Client: The target is D-aminoacyl-tRNA deacylase from Yarrowia lipolytica.

Target sequence: MRAVIQRAKSGSVTVDSKIVSQISHGLVVLIGVGHEDTAEDVEKVANKIIKTKLWPSVDGAQQWKQSVLDVGGEVLCVSQFTLFAKVKKGQKPDFHNAAKGPQAKELYDQVLAKIQAALPEGRTVKDGVFGAMMDVALVNDGPVTIQYDTKNDK

Starting nanobody, numbered sequentially: EVQLVESGGGLVQPGGSLTLSCAASGFTISSYIMAWYRQAPGKKRELVAFIMKSGSALYMDSVKGRFTISRDNAKNSVYLQMNSLRAEDTAVYYCAAIEIGSSGPSWGQGTLVTVSS

This is the structural model for those sequences.
Amino acid sequence: MRAVIQRAKSGSVTVDSKIVSQISHGLVVLIGVGHEDTAEDVEKVANKIIKTKLWPSVDGAQQWKQSVLDVGGEVLCVSQFTLFAKVKKGQKPDFHNAAKGPQAKELYDQVLAKIQAALPEGRTVKDGVFGAMMDVALVNDGPVTIQYDTKNDK
Amino acid sequence: EVQLVESGGGLVQPGGSLTLSCAASGFTISSYIMAWYRQAPGKKRELVAFIMKSGSALYMDSVKGRFTISRDNAKNSVYLQMNSLRAEDTAVYYCAAIEIGSSGPSWGQGTLVTVSS
């Protein structure tokens, strides 16, 4: 399972010229489900999103000391099968290793459920529309962008 | 009115078993992720298990292999089978109905489980 974790000052998803979800500050996360992914990969990705320390300490003196939970940030997740793109032949990308629609949605929803479970009461994980063409807007804060692949995590 | 009512809690000895039930009314659970949470005295409410619309389940590590979540959409009910109970499983157990991207979980009132000799 692959994720692109982005520290954001703001984020939103627009479908058919309507904002369907948005966050103030926190993480905008692109999640790609591979055809060999299981519940183990779900847990790894969800934990990486919640626990990775991407903000400075409370006093600002030290970098990489606070998670999204510590700073009271929100989490906006977007399904992104194109994270499995291979471009080694010609100019056309190949998505052979991406999961099919129903499988991808099941595991993607499990990631969101695990993130929701870690959030305090009164906060809800935000989502786009699975399988839709989406305009994803964000102001990257830093910038800070992390790539994570559960199949290359030892 | 949307309601979740937990039942089946009680006093049980270590190593014992209990089955918790959650009856939903005012909505149908078939469209929801259903969950059990628990809250021990002086601790935050924590996830125990999810059951997806598909019937796939996710568990916290400390209950894997001991607890089983199930759903019966026809009876509009969710269950938690708890086996090999330990003192650390003592908590109030809450049923929850979750729709991602909505205003948050709907909660039941809770049922007390006490594991003690």

Consultant: Every structure and binding effect we discuss is computed rather than measured.

Client: What do I33V and G101K do in the first round?

Consultant: They rank worse and are dropped. Neither this variant nor the starting nanobody docks convincingly, so contacts cannot explain why.

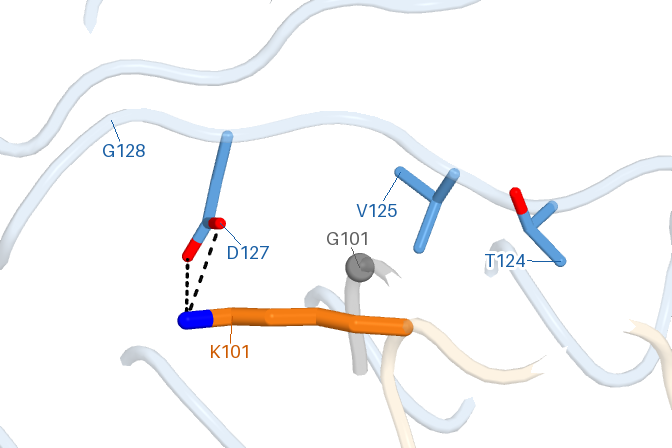
G101K near target Thr124, Val125 and Asp127, with the old side chain gray, the new one orange and target residues blue. Each close-up shows one of several predicted models, with close polar atoms joined by dashes; the discussion ignores those that don't recur across predictions.

Client: And P105R, in CDR3?

Consultant: Predicted binding is improved, making this the working design. A credible pose appears, with binder Arg105 hydrogen-bonding to the target backbone at Gln116 and Leu119 and resting against Ala117. Arginine probably helps by offering reach and hydrogen-bond donors that proline lacks.

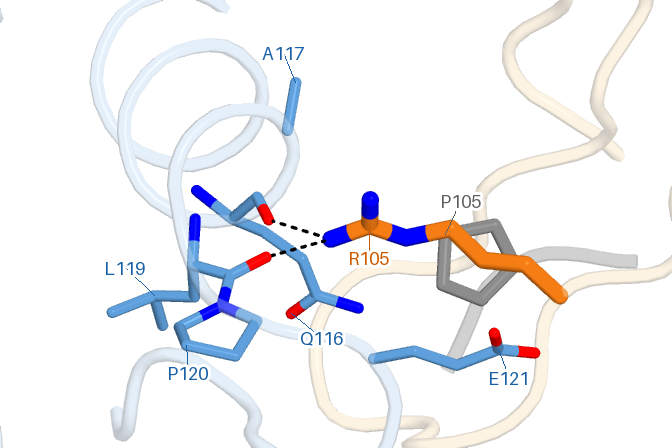
P105R near target Gln116, Ala117 and Leu119, with the old binder overlaid on the new pose.

Client: What about G101D?

Consultant: It ranks far worse and is discarded. Binder Gly101 made a backbone hydrogen bond to target Gln116; with aspartate, no reliable pose remains. Added charge or lost flexibility could be responsible.

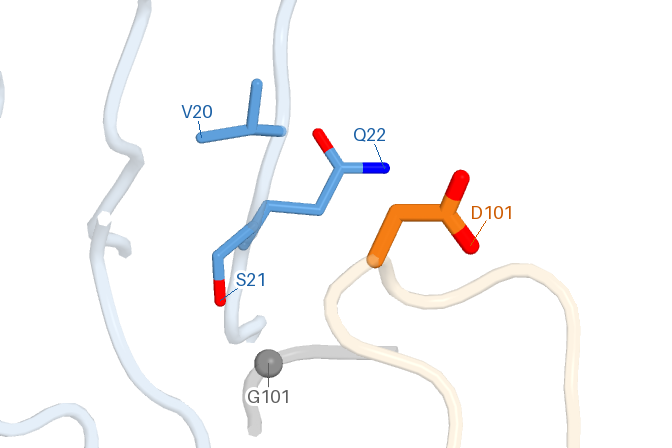
G101D near target Val20, Ser21 and Gln22, with the old binder overlaid on the new pose.

Client: Suppose we combine I33V, G101H and S103P?

Consultant: That underperforms in silico, so none is kept. In CDR1, Val33 grazes target Ala113, as isoleucine did. Binder His101 bonds to target Val125 and Asp127 instead of Gln116, while Pro103 keeps a backbone bond to target Gly122 and adds contact with Thr124. These gains leave the decline unexplained.

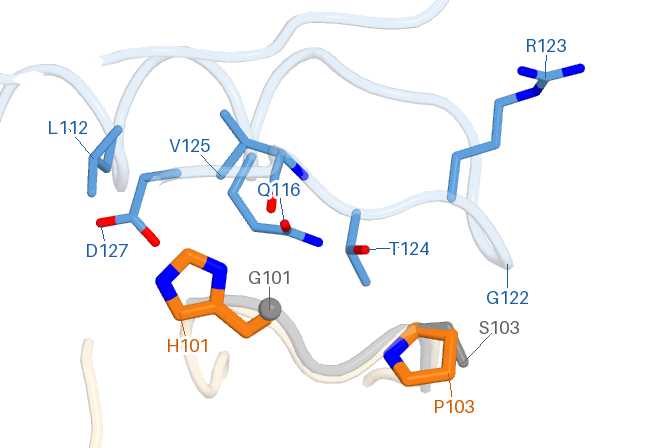
G101H and S103P beside target Gln116, Gly122, Val125 and Asp127.

Client: How about S54N, E99S and G101R?

Consultant: They are expected to reduce affinity and are left out. Binder Asn54 preserves the hydrogen bond to target Glu106. Binder Arg101 forms salt bridges with target Asp109 and Asp127 but approaches the target's positive Lys105. Binder positions 99, 101 and 102 lose their backbone bonds to target Gln116, which may outweigh the new bridges.

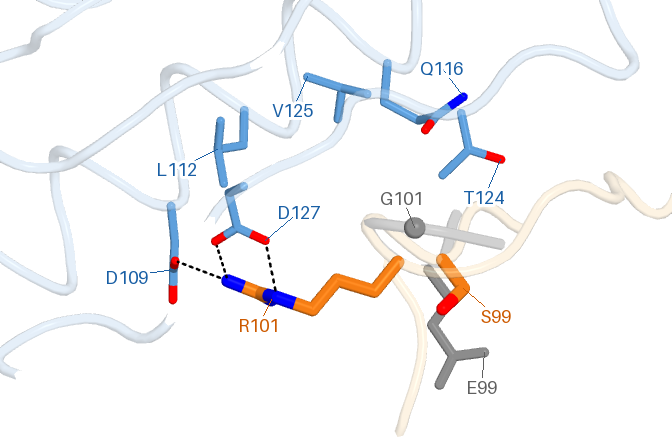
G101R and E99S beside target Asp109, Gln116 and Asp127.

Client: And G101H, S102V and R105K?

Consultant: Predicted binding is reduced, so the working design stands. Binder His101 adds bonds to target Val125 and Asp127, but Val102 and Lys105 give up bonds to target Gln116. Lysine may bridge backbone oxygens less well than arginine, though this round doesn't isolate it.

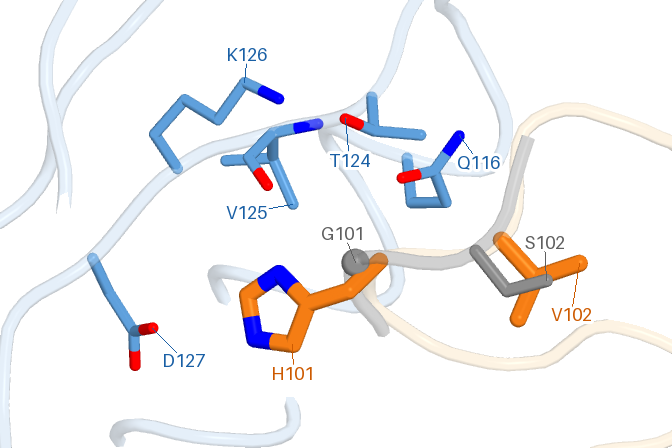
G101H and S102V beside target Gln116, Val125 and Asp127.

Client: What does S103Y do alone?

Consultant: Predicted binding is essentially unchanged, and serine stays. Binder Tyr103 retains the backbone bond to target Gly122 and reaches Arg123, Thr124 and Lys126. Losses elsewhere, at target Val42 and Gln116, may offset that.

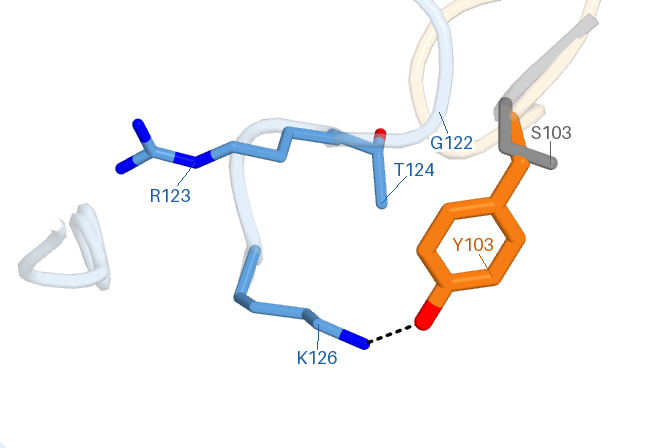
S103Y beside target Gly122, Arg123, Thr124 and Lys126.

Client: And G101R paired with S103P?

Consultant: The pair ranks about the same and isn't adopted. Binder Arg101 again finds both target aspartates and the like-charged Lys105, and Pro103 touches target Thr124. Meanwhile, binder Met52 and Leu58 lose some packing, perhaps cancelling any benefit.

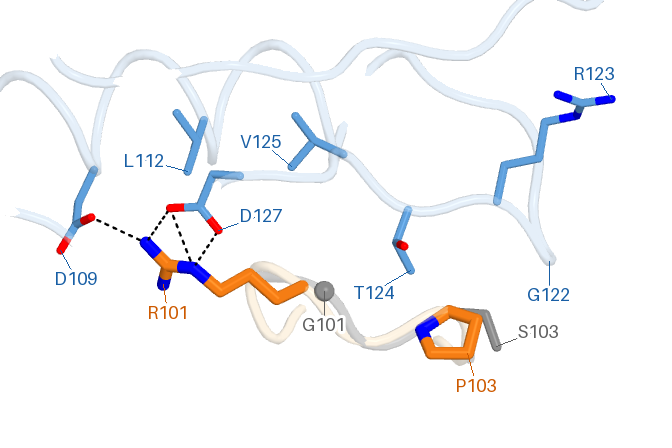
G101R and S103P beside target Asp109, Thr124 and Asp127.

Client: What happens with A57P, S102V and S103P?

Consultant: This combination outperforms in silico, and all three join the working design. Binder Pro57, in CDR2, has no lasting target contact, and Val102 keeps the backbone bond to target Gln116. Binder Pro103 loses its bond to target Gly122 but lies against it and Thr124, while binder Trp107 gains contact with target Glu121. The prolines may help by stiffening their loops.

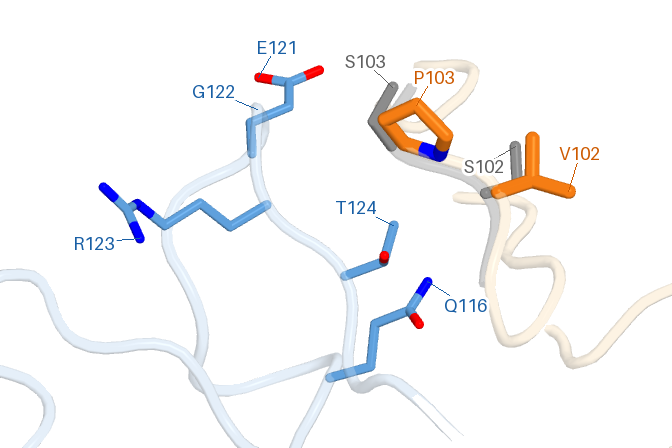
S103P and S102V beside target Gln116, Gly122 and Thr124.

Client: Next, S54N with G101N?

Consultant: That is computed to be unfavorable, and neither is kept. Binder Asn54 now only brushes target Glu106. Binder Asn101 bonds to target Thr124 and Asp127, while the CDR3 backbone loses bonds to target Gln116, a plausible cause.

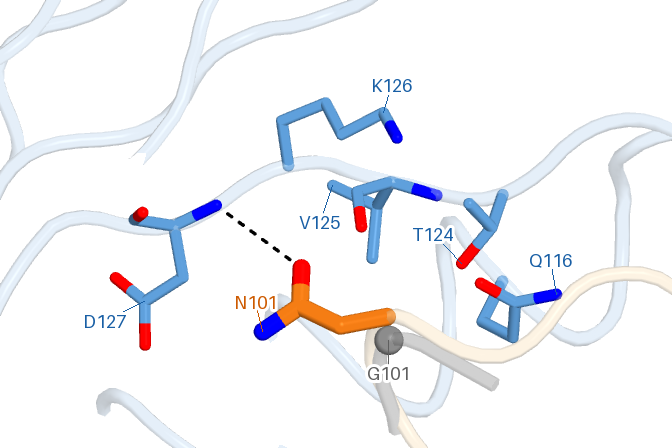
G101N beside target Gln116, Thr124 and Asp127.

Client: What about M52S and L58E in CDR2?

Consultant: Predicted binding is sharply reduced, with no dependable pose, so both are rejected. Binder Met52 covered target Asp109, Gln110 and Ala113, and Leu58 lay against target Val42 and Lys114. Small polar or charged replacements probably cannot supply that nonpolar packing against the helices.

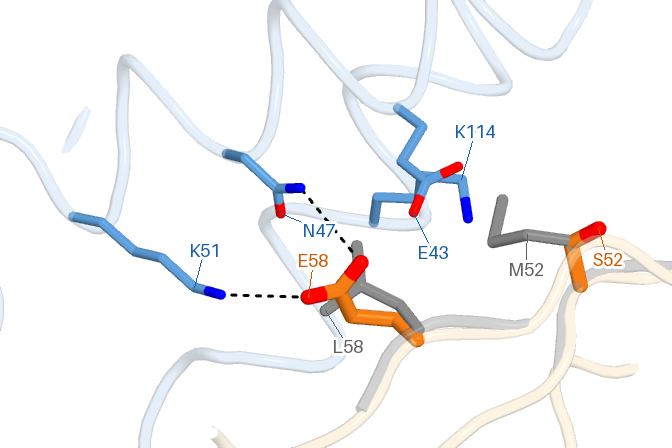
L58E and M52S with target Glu43, Lys51 and Lys114, the old binder overlaid on the new pose.

Client: And E99Q?

Consultant: It ranks about level, so glutamate remains. Either residue bonds to target Gln116 through its backbone, which suggests the charge matters little.

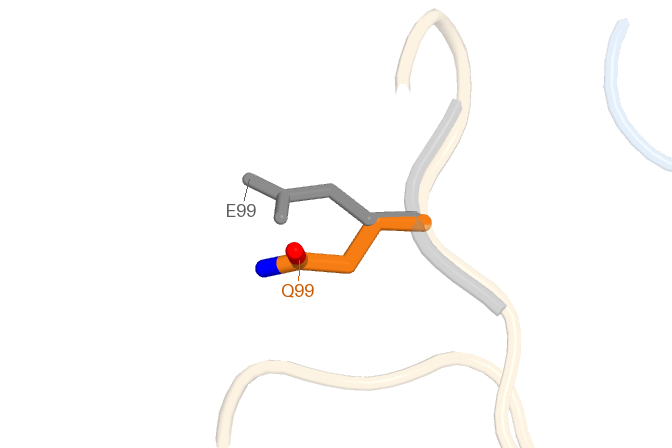
E99Q, with no target residue close enough to draw.

Client: How do S56Y, I100Y and R105N fare?

Consultant: They are expected to reduce affinity greatly and are set aside. No trustworthy pose survives. Previously, binder Ser56 bonded to target Glu106, Ile100 nestled against target Asp109, Leu112 and Ala113, and Arg105 reached the target backbone. The tyrosines may be too bulky, or asparagine too short.

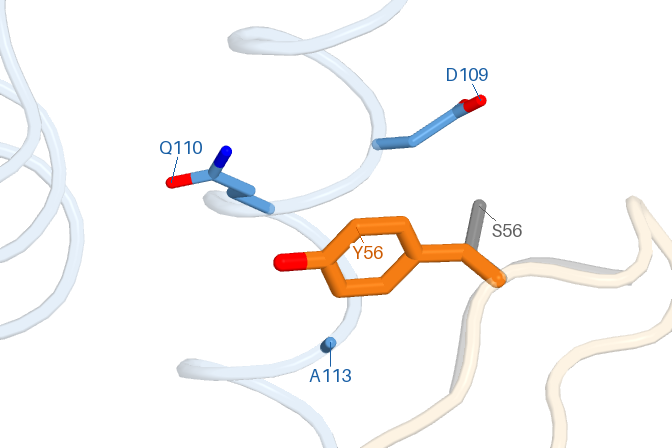
S56Y near target Asp109, Gln110 and Ala113, with the old binder overlaid on the new pose.

Client: And I100T, G104P and R105P?

Consultant: They rank far worse, again without a convincing pose, and are dropped. Threonine offers less nonpolar surface, Pro104 constrains a spot where glycine skimmed target Glu121, and Pro105 removes arginine's donors. Any of these could contribute.

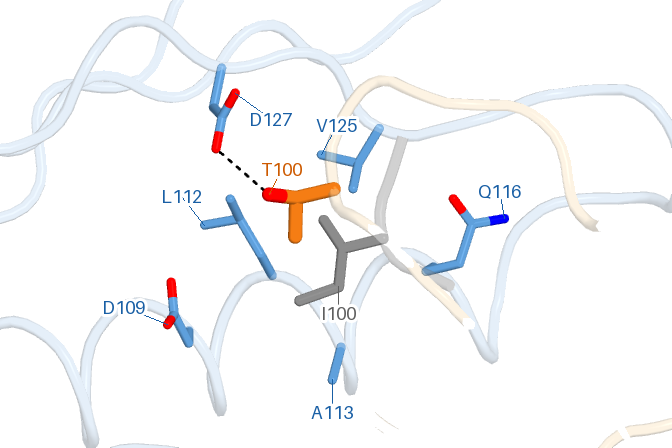
I100T beside target Asp109, Leu112 and Ala113.

Client: What about M52H with R105Y?

Consultant: The pair is computed to be strongly unfavorable, so the working design holds. Binder His52 bonds to target Asp109 but leaves Gln110 and Ala113. Binder Tyr105 keeps the bond to target Gln116 and loses the one to Ala117. Binder Phe50 also slips off target Ala113 and Lys114, suggesting a poorer fit along the helix.

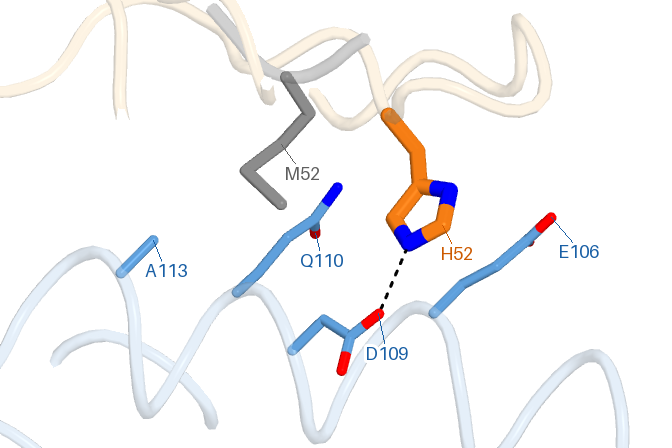
M52H beside target Glu106, Asp109, Gln110 and Ala113.

Client: And the reversal V102S?

Consultant: Predicted binding is about unchanged, and valine stays. The backbone bond to target Gln116 persists with either side chain. This suggests that the earlier triple mutation owed its gain to one or both prolines.

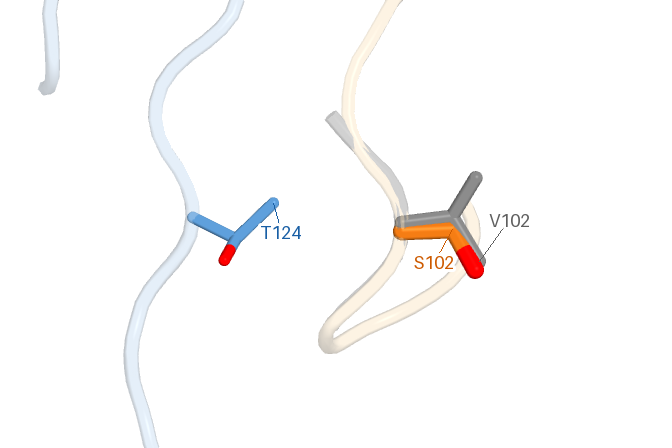
V102S beside target Thr124.

Client: What do I33V and I98F do?

Consultant: They are expected to enhance affinity greatly, and both are kept. In CDR3, Ile98 hardly reached target Gln116, whereas Phe98 spreads across target Ala113, Gln116 and Ala117. Binder Val33 still only grazes target Ala113. The ring's broader packing is the likelier explanation, although neither mutation appears alone.

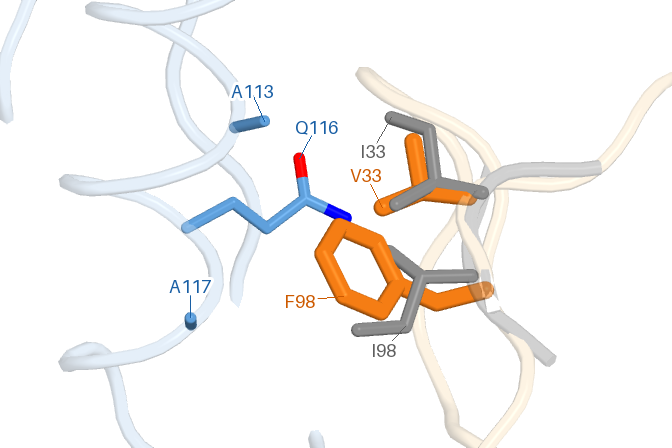
I98F and I33V beside target Ala113, Gln116 and Ala117.

Client: Which design is best overall?

Consultant: The one carrying I33V, A57P, I98F, S102V, S103P and P105R. It ranks far better than the start and has a confidently predicted interface.

Final sequence: EVQLVESGGGLVQPGGSLTLSCAASGFTISSYVMAWYRQAPGKKRELVAFIMKSGSPLYMDSVKGRFTISRDNAKNSVYLQMNSLRAEDTAVYYCAAFEIGVPGRSWGQGTLVTVSS

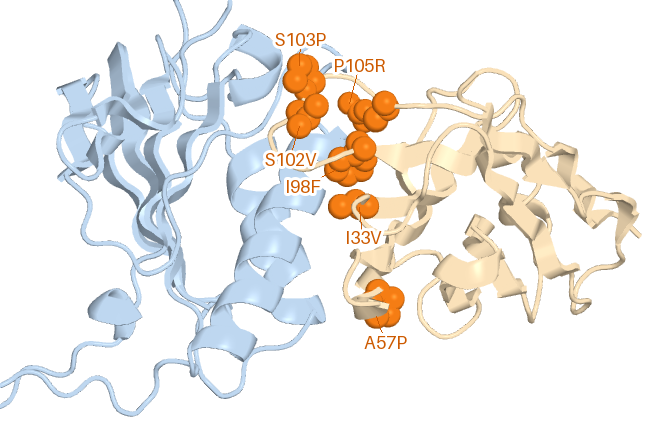
The final complex, with the target pale blue, the binder pale orange and side chains that differ from the start as orange spheres.

Client: So what does this target want from a binder?

Consultant: The predictions favor nonpolar cover for the target helix around Ala113, supplied by binder Phe50, Met52, Leu58, Phe98 and Ile100. They also favor arginine at binder position 105, donating hydrogen bonds to the target backbone where that helix ends. At the edges, binder Ser54 and Ser56 bond to target Glu106, and binder Lys64 pairs with target Glu43.

Binder positions 99, 101 and 102 hold target Gln116 through their backbone. Positions 99 and 102 tolerate some change, but no variant replacing Gly101 ranks better. Proline appears to suit binder position 57, 103 or both.

The predictions argue against aspartate at 101, combinations that make 52, 58 or 100 more polar or replace Arg105, and trading the bonds to target Gln116 for extra contacts around Asp127.